Engineer: The feature that stands out at this site is a phenylalanine on a target loop, held between a glycine and a serine: a greasy aromatic ring among small neighbors. The target is a DUF433 domain-containing protein from the Terrabacteria group, and the binder is an antibody Fv.

Target sequence: MEFTGLRKSDDRAFPEITYVRGASGELVPVLRGTRLRVQTVVIAAHKWGFSPNQIATEYDLSEAQVNDVFAFYAAHSQEIDASIAAERIIEAANL

Starting template, heavy and light chains: VH: EVKLVESGGGLVKPGGSLKLSCAASGFTFSSYWMSWIRQTPEKRLEWVATINPKGAVAYYPDSVKGRFTISKDNARNTLYLQMSSLRSGDTALYYCTRNNFKTGSLGVWGQGTTVTVSS VL: DVLMTQTPLSLPVSLGDQASISCRSSQSLLGPKGISFLEWYLQKPGQSPKLLIYKVSNRASGVPDRFSGSGSGTDFTLKISRVEAEDLGVYYCFQSLKIPYTFGSGTKLEIK

How should I read the numbers and the outcomes?

Analyst: Residues are counted straight along each chain, not by an antibody scheme. Structures and outcomes alike are computed: a structure prediction model scores each interface, and no assay stands behind any label. That phenylalanine is Phe50, next to Gly49 and Ser51. In the starting model, light CDR-L3 runs along this loop, while the heavy chain covers nearby helices.

Engineer: The first mutant has two replacements: heavy asparagine 52 to arginine and light lysine 98 to leucine. How does it fare?

Analyst: It scores far below the template, which stays unchanged. Heavy Asn52, in CDR-H2, only grazes target Asn67. Light Lys98, in CDR-L3, packs against target Gly49 and Phe50, and its side chain hydrogen-bonds to the backbone of Trp48. Neither new side chain is placed with confidence, so the model can't say which replacement does the harm, or how.

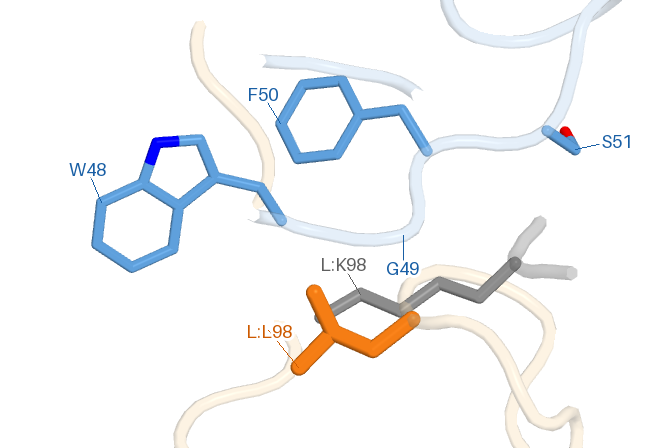
Light lysine 98 to leucine near target Trp48, Gly49, Phe50 and Ser51, with the old side chain gray, the new one orange and the target residues blue. In every panel, a dashed line is a polar contact in that particular model; the text follows the consensus of the predictions, so the two can differ.

Engineer: Next, on the same template: heavy phenylalanine 101 to tyrosine, with light lysine 98 to phenylalanine.

Analyst: This mutant comes out behind in the prediction, and the template stands. Heavy Phe101, in CDR-H3, packs among target Pro52, Asn53, Ala56, Glu63 and Val66. Tyr101 keeps Ala56 and Glu63, adds Ser62 and a hydrogen bond to the backbone of Glu63, but loses the other three. Light Phe98 still packs on Phe50 without the bond to Trp48. Perhaps tyrosine's polar hydroxyl suits this largely greasy patch less well, though two changes are mixed here.

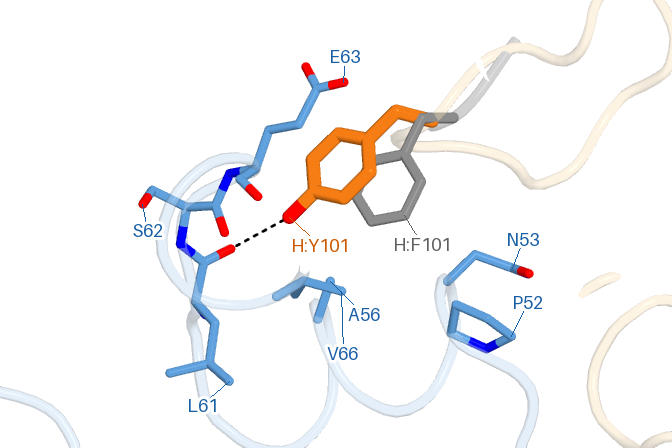
Heavy phenylalanine 101 to tyrosine near target Pro52, Asn53, Ala56, Leu61, Ser62, Glu63 and Val66.

Engineer: What about light lysine 98 to phenylalanine alone?

Analyst: It is computed to be favorable, and it becomes the new template. The side-chain hydrogen bond to the backbone of Trp48 goes, as does the packing on Gly49, while Phe98 packs on target Phe50. A likely reason is that an aromatic ring matches Phe50 better than a charged lysine does. Since this replacement helps by itself, the previous mutant's shortfall points to heavy Tyr101.

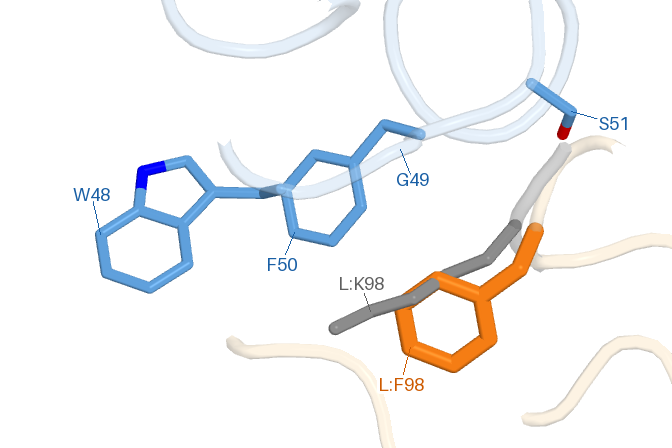
Light lysine 98 to phenylalanine near target Trp48, Gly49, Phe50 and Ser51.

Engineer: With light Phe98 in place, take heavy serine 31 to valine together with heavy phenylalanine 101 to isoleucine.

Analyst: The pair is predicted to impair binding by a large margin, so neither is kept. Heavy residue 31, in CDR-H1, moves from a light touch on target Glu63 to one on Asn67. Ile101 holds Pro52, Asn53 and Glu63 but loses Ala56 and Val66. Heavy Trp33 also loses its hydrogen bond to Glu63, while heavy Lys54 gains a salt bridge with Asp68. Isoleucine's smaller, non-aromatic side chain probably fills the patch less fully, but the pair isn't separated.

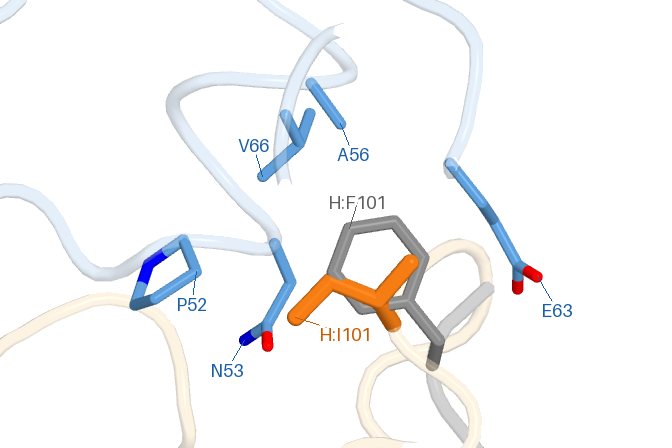
Heavy phenylalanine 101 to isoleucine near target Pro52, Asn53, Ala56, Glu63 and Val66.

Engineer: Now heavy tyrosine 59 to aspartate, plus light phenylalanine 98 to tyrosine?

Analyst: Far behind in the prediction; the template is unchanged. Heavy Tyr59, in CDR-H2, packs on target Pro52, whereas Asp59 finds no steady partner. Light Tyr98 still packs on Phe50, but light Tyr101 loses its hydrogen bond to Asn53. The swap of a large aromatic for a small charged residue at heavy 59 is the likelier cause, though this mutant can't prove it.

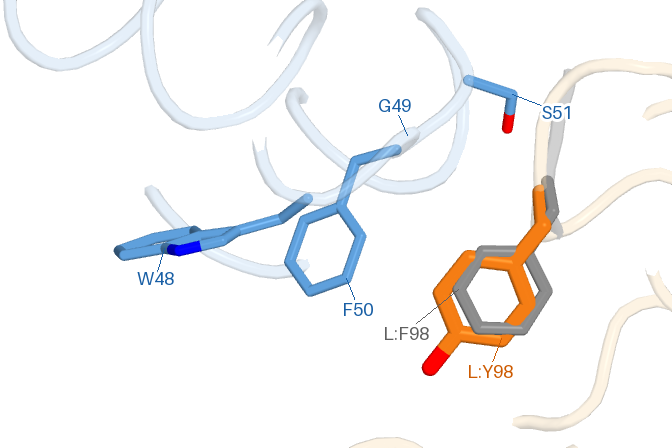
Light phenylalanine 98 to tyrosine near target Trp48, Gly49, Phe50 and Ser51.

Engineer: Heavy valine 57 to isoleucine, and light isoleucine 35 to arginine?

Analyst: This one is computed to be strongly unfavorable, and the template holds. Heavy Val57, in CDR-H2, packs on target Phe70 and Ala71; Ile57 keeps both and adds Asn67. Light residue 35, in CDR-L1, packs on Thr57 before and after. The one listed loss is light Tyr101's hydrogen bond to Asn53, which hardly accounts for so large a drop. The contacts leave this result unexplained.

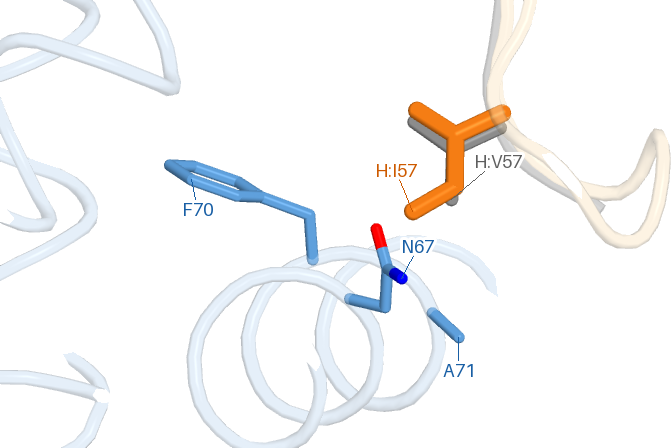
Heavy valine 57 to isoleucine near target Asn67, Phe70 and Ala71.

Engineer: Then heavy proline 53 to valine, joined with heavy phenylalanine 101 to leucine.

Analyst: The mutant scores far below the template and is dropped. Residue 53, in CDR-H2, merely grazes target Glu63 and Asn67 either way. Leu101 keeps every Phe101 partner except Ala56. Heavy Trp33 gains contacts with Val66 and Asn67, yet light Lys33 loses its salt bridge with Asp60. Leucine is greasy but not aromatic, which may be what counts at 101; the valine could share the blame.

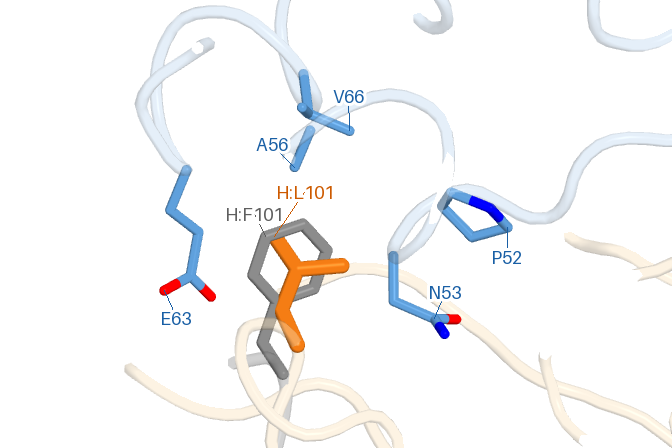
Heavy phenylalanine 101 to leucine near target Pro52, Asn53, Ala56, Glu63 and Val66.

Engineer: On the light chain, proline 32 to arginine and proline 100 to leucine?

Analyst: Together they are predicted to improve binding, and both enter the template. Light Pro32, in CDR-L1, packs on target Phe50 and Glu58. Arg32 gives up Phe50 and forms a salt bridge with Glu58. Residue 100, in CDR-L3, has no steady target contact in either form. On the heavy side, Trp33 shifts its hydrogen bond from Glu63 to Asn67. Arginine's positive charge suits Glu58, but the pair can't show whether that produces the gain.

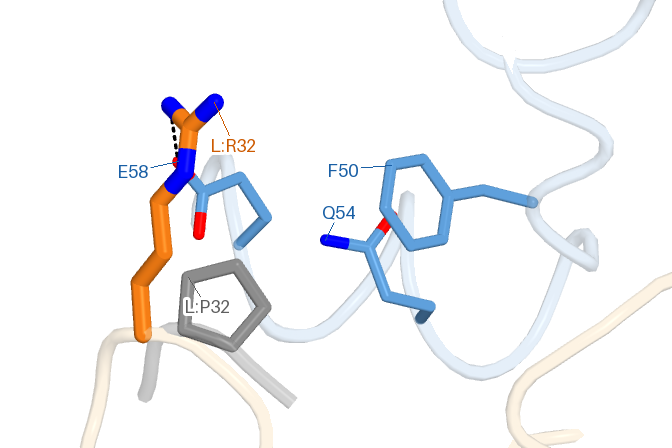
Light proline 32 to arginine near target Phe50, Gln54 and Glu58.

Engineer: From that template, light arginine 32 to lysine with light serine 96 to threonine?

Analyst: No real change: it scores level with the template, which stays. Lys32 only brushes target Glu58, without the salt bridge. Thr96, in CDR-L3, does what Ser96 does, with a backbone hydrogen bond to Ser51 and packing on Asn53. The lost salt bridge carries no visible penalty here, so it is a doubtful explanation for the previous gain.

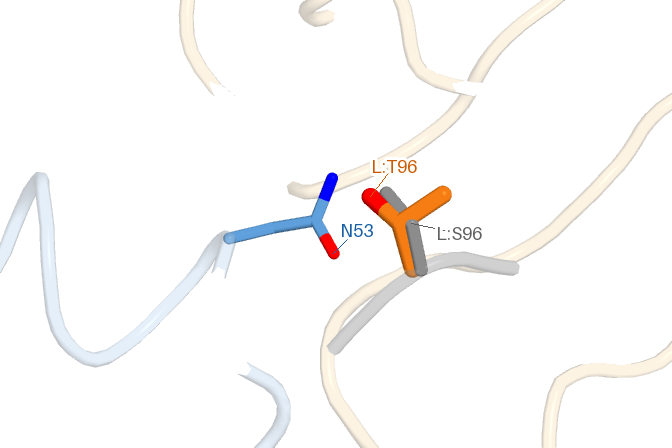
Light serine 96 to threonine near target Asn53.

Engineer: And light serine 96 to arginine, by itself?

Analyst: It comes out behind in the prediction, and serine stays. Arg96 keeps the backbone hydrogen bond to target Ser51 and trades packing on Asn53 for a hydrogen bond. Elsewhere, heavy Lys54 and Lys102 lose their side-chain hydrogen bonds to the backbones of Ala13 and Leu61. A long, charged side chain may be too bulky for this spot, where threonine fits.

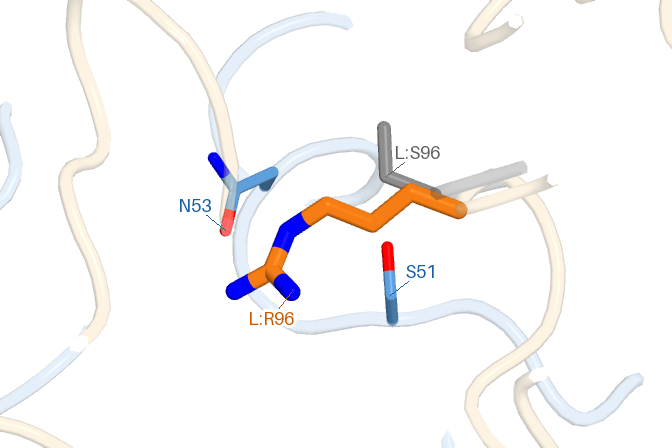
Light serine 96 to arginine near target Ser51 and Asn53.

Engineer: Light arginine 32 to asparagine, alongside light phenylalanine 98 to leucine?

Analyst: The two come out even with the template, so neither is carried forward. Asn32 still packs on target Glu58 and has a backbone hydrogen bond to it, in place of the salt bridge. Leu98 only skims the loop from Trp48 to Ser51, plus Gln54, and light Leu97 loses its packing on Phe50. Less aromatic packing costs nothing visible in this pairing.

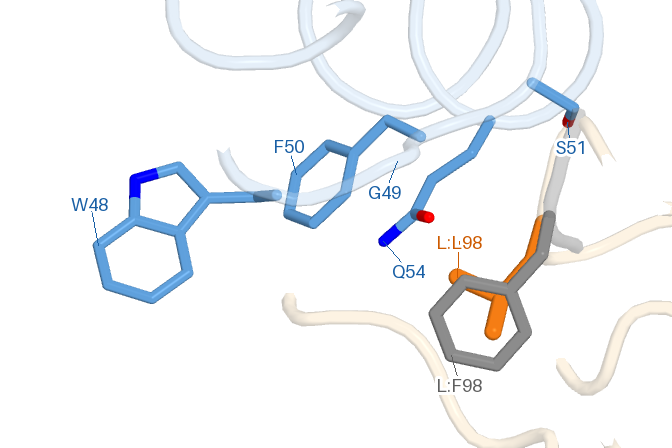
Light phenylalanine 98 to leucine near target Trp48, Gly49, Phe50, Ser51 and Gln54.

Engineer: Light glycine 31 to threonine?

Analyst: Computed to be neutral; the template keeps glycine. Gly31, in CDR-L1, has no steady target contact, and Thr31 just grazes Gln54. Heavy Phe101 loses a backbone hydrogen bond to Glu63. So slight a new contact would be expected to matter little.

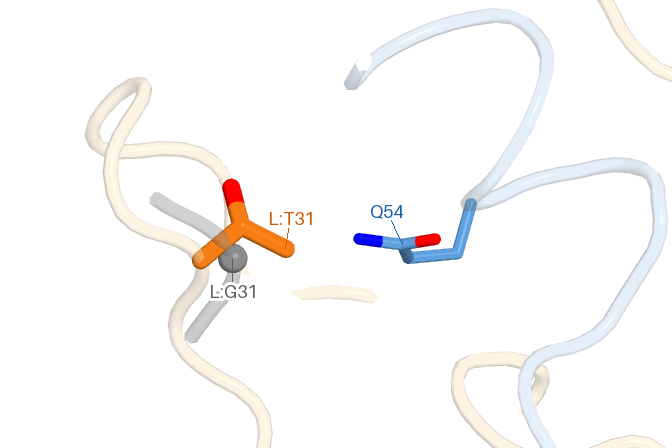
Light glycine 31 to threonine near target Gln54.

Engineer: Light tyrosine 101 to phenylalanine?

Analyst: Again there is no meaningful difference, and tyrosine remains. Tyr101, in CDR-L3, packs on target Ser51 and hydrogen-bonds to Asn53. Phe101 keeps the packing and, lacking the hydroxyl, loses the bond. That suggests the ring matters more than the bond in the model.

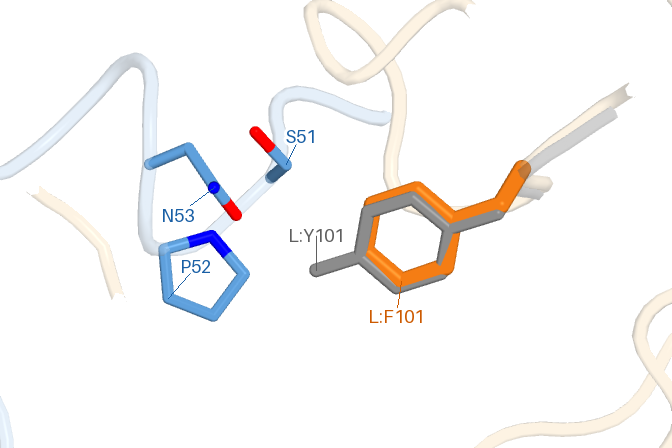
Light tyrosine 101 to phenylalanine near target Ser51, Pro52 and Asn53.

Engineer: Light leucine 97 to isoleucine?

Analyst: It matches the template, which is left alone. Both residues pack on target Phe50 and Gln54, and both keep the backbone hydrogen bonds to Ser51. The side chains are alike in size and greasiness, so an even result is unsurprising.

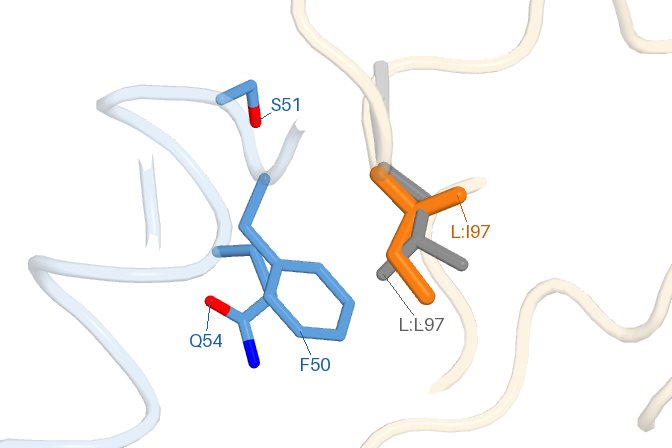
Light leucine 97 to isoleucine near target Phe50, Ser51 and Gln54.

Engineer: Heavy alanine 56 to glycine, with light phenylalanine 98 to leucine again?

Analyst: This mutant scores above the template, and both replacements are carried forward. Heavy residue 56, in CDR-H2, grazes target Ala74 before and after. Leu98 again swaps firm packing on Phe50 for light touches along the loop. The listed contacts shrink, so they don't explain the gain. Leucine 98 was neutral in its earlier pairing, which hints at the glycine without proving it.

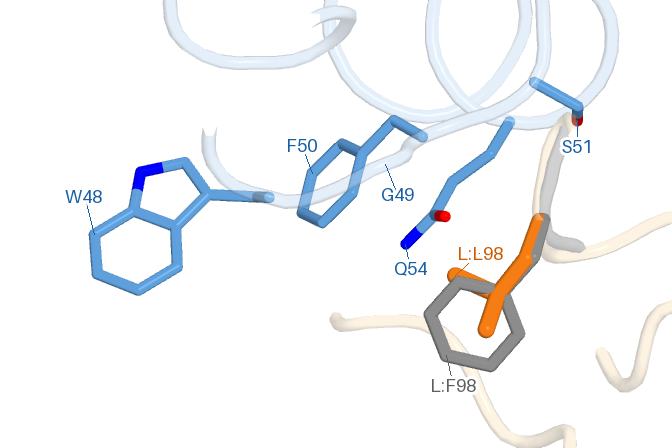
Light phenylalanine 98 to leucine near target Trp48, Gly49, Phe50, Ser51 and Gln54.

Engineer: On this newer template, light glycine 31 to leucine and light leucine 97 to serine?

Analyst: Level once more, so the template is kept. Leu31 packs on target Phe50, Gln54 and Glu58. Ser97 retains both backbone hydrogen bonds to Ser51 and replaces packing on Gln54 with a hydrogen bond. Light Lys55 loses its bond to Thr57, and heavy Ser105 its bond to Asn53. Gains and losses may simply offset each other.

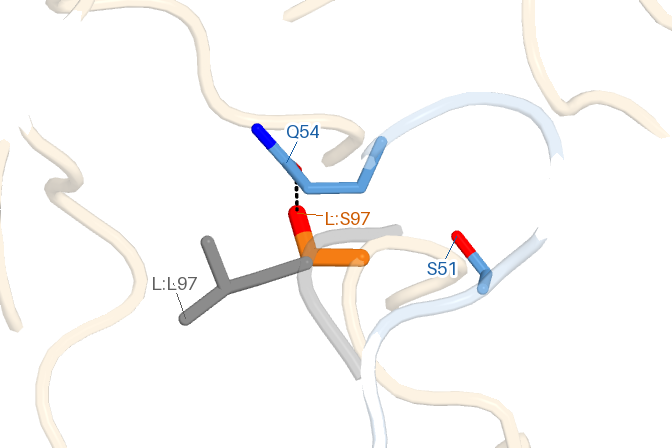
Light leucine 97 to serine near target Ser51 and Gln54.

Engineer: Light leucine 97 to aspartate, combined with light isoleucine 99 to proline?

Analyst: The pair is predicted to impair binding severely, and it is rejected. Asp97 hydrogen-bonds to target Gln54 but loses the backbone bonds to Ser51. Pro99 loses its backbone pairing with Gly49 and its packing on Gly49, Ser51 and Pro52. Losing this backbone attachment to the loop is the likeliest reason, though the two replacements can't be told apart.

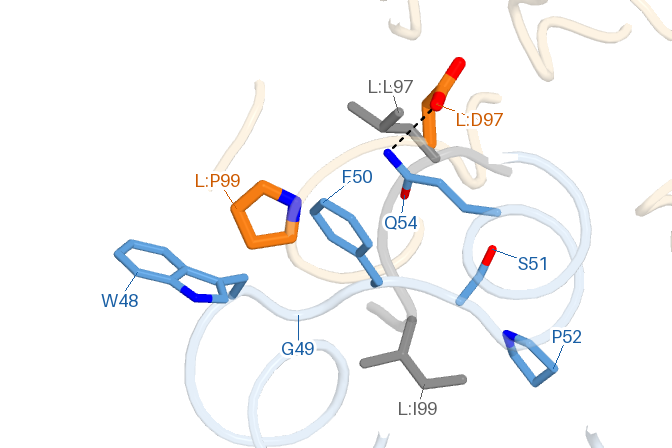
Light leucine 97 to aspartate and isoleucine 99 to proline near target Trp48, Gly49, Phe50, Ser51, Pro52 and Gln54.

Engineer: Heavy glycine 107 to aspartate, and light leucine 98 to lysine?

Analyst: It is about even with the template, which doesn't change. Heavy residue 107, in CDR-H3, has no steady target contact in either form. Light Lys98 regains the side-chain hydrogen bond to the backbone of target Trp48, but without a visible benefit.

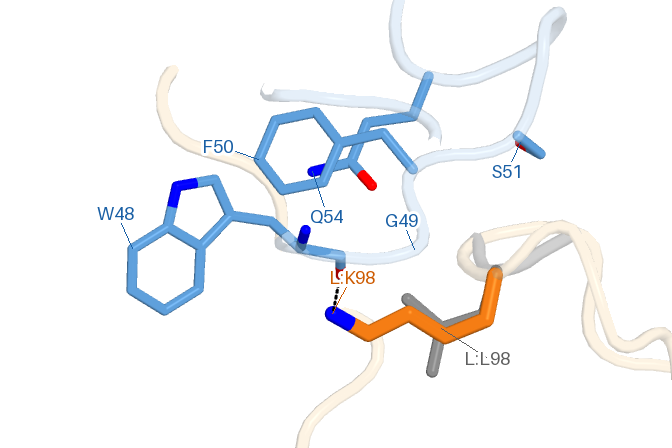
Light leucine 98 to lysine near target Trp48, Gly49, Phe50, Ser51 and Gln54.

Engineer: Where does that leave the design?

Analyst: The best design is the template with heavy Gly56 and light Arg32, Leu98 and Leu100. It is computed to be far ahead of the start.

Final design, heavy and light chains: VH: EVKLVESGGGLVKPGGSLKLSCAASGFTFSSYWMSWIRQTPEKRLEWVATINPKGGVAYYPDSVKGRFTISKDNARNTLYLQMSSLRSGDTALYYCTRNNFKTGSLGVWGQGTTVTVSS VL: DVLMTQTPLSLPVSLGDQASISCRSSQSLLGRKGISFLEWYLQKPGQSPKLLIYKVSNRASGVPDRFSGSGSGTDFTLKISRVEAEDLGVYYCFQSLLILYTFGSGTKLEIK

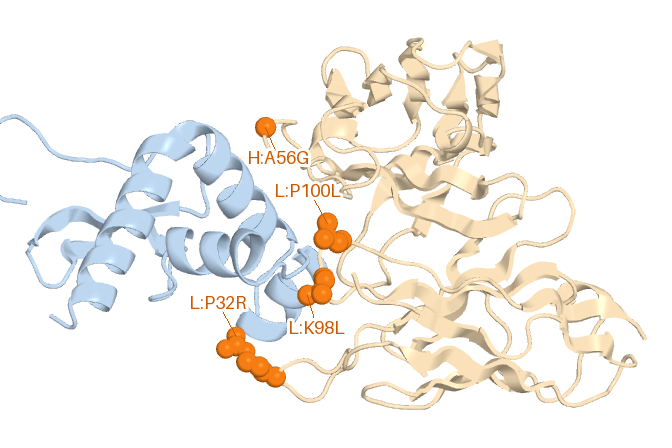
The whole final complex, with the target pale blue, the binder pale orange and the side chains that differ from the start shown as orange spheres.

Engineer: So what does this target want from a binder?

Analyst: The predictions favor an aromatic, hydroxyl-free side chain at heavy 101, against target Pro52, Asn53, Ala56, Glu63 and Val66. Tyrosine, isoleucine and leucine all sit in losing mutants there, although each had a companion. Along the Gly49 to Ser51 loop, they favor keeping the backbone hydrogen bonds of light 97 and 99. Leucine, isoleucine and serine are all tolerated at 97, while the aspartate and proline pair is best avoided.

Light 96 wants something small: serine or threonine, not arginine. Light 101 accepts tyrosine or phenylalanine. Light 98 depends on context: phenylalanine beats lysine in the starting design, yet leucine and lysine come out about level later on. Near Glu58, arginine, lysine and asparagine at light 32 look interchangeable, so the salt bridge isn't a proven need.

At heavy 59, keeping the aromatic tyrosine is the cautious choice over aspartate. Heavy 52, 53 and 57 and light 35 changed only within losing pairs, so their own effects stay open, as does the share of the gain owed to heavy Gly56.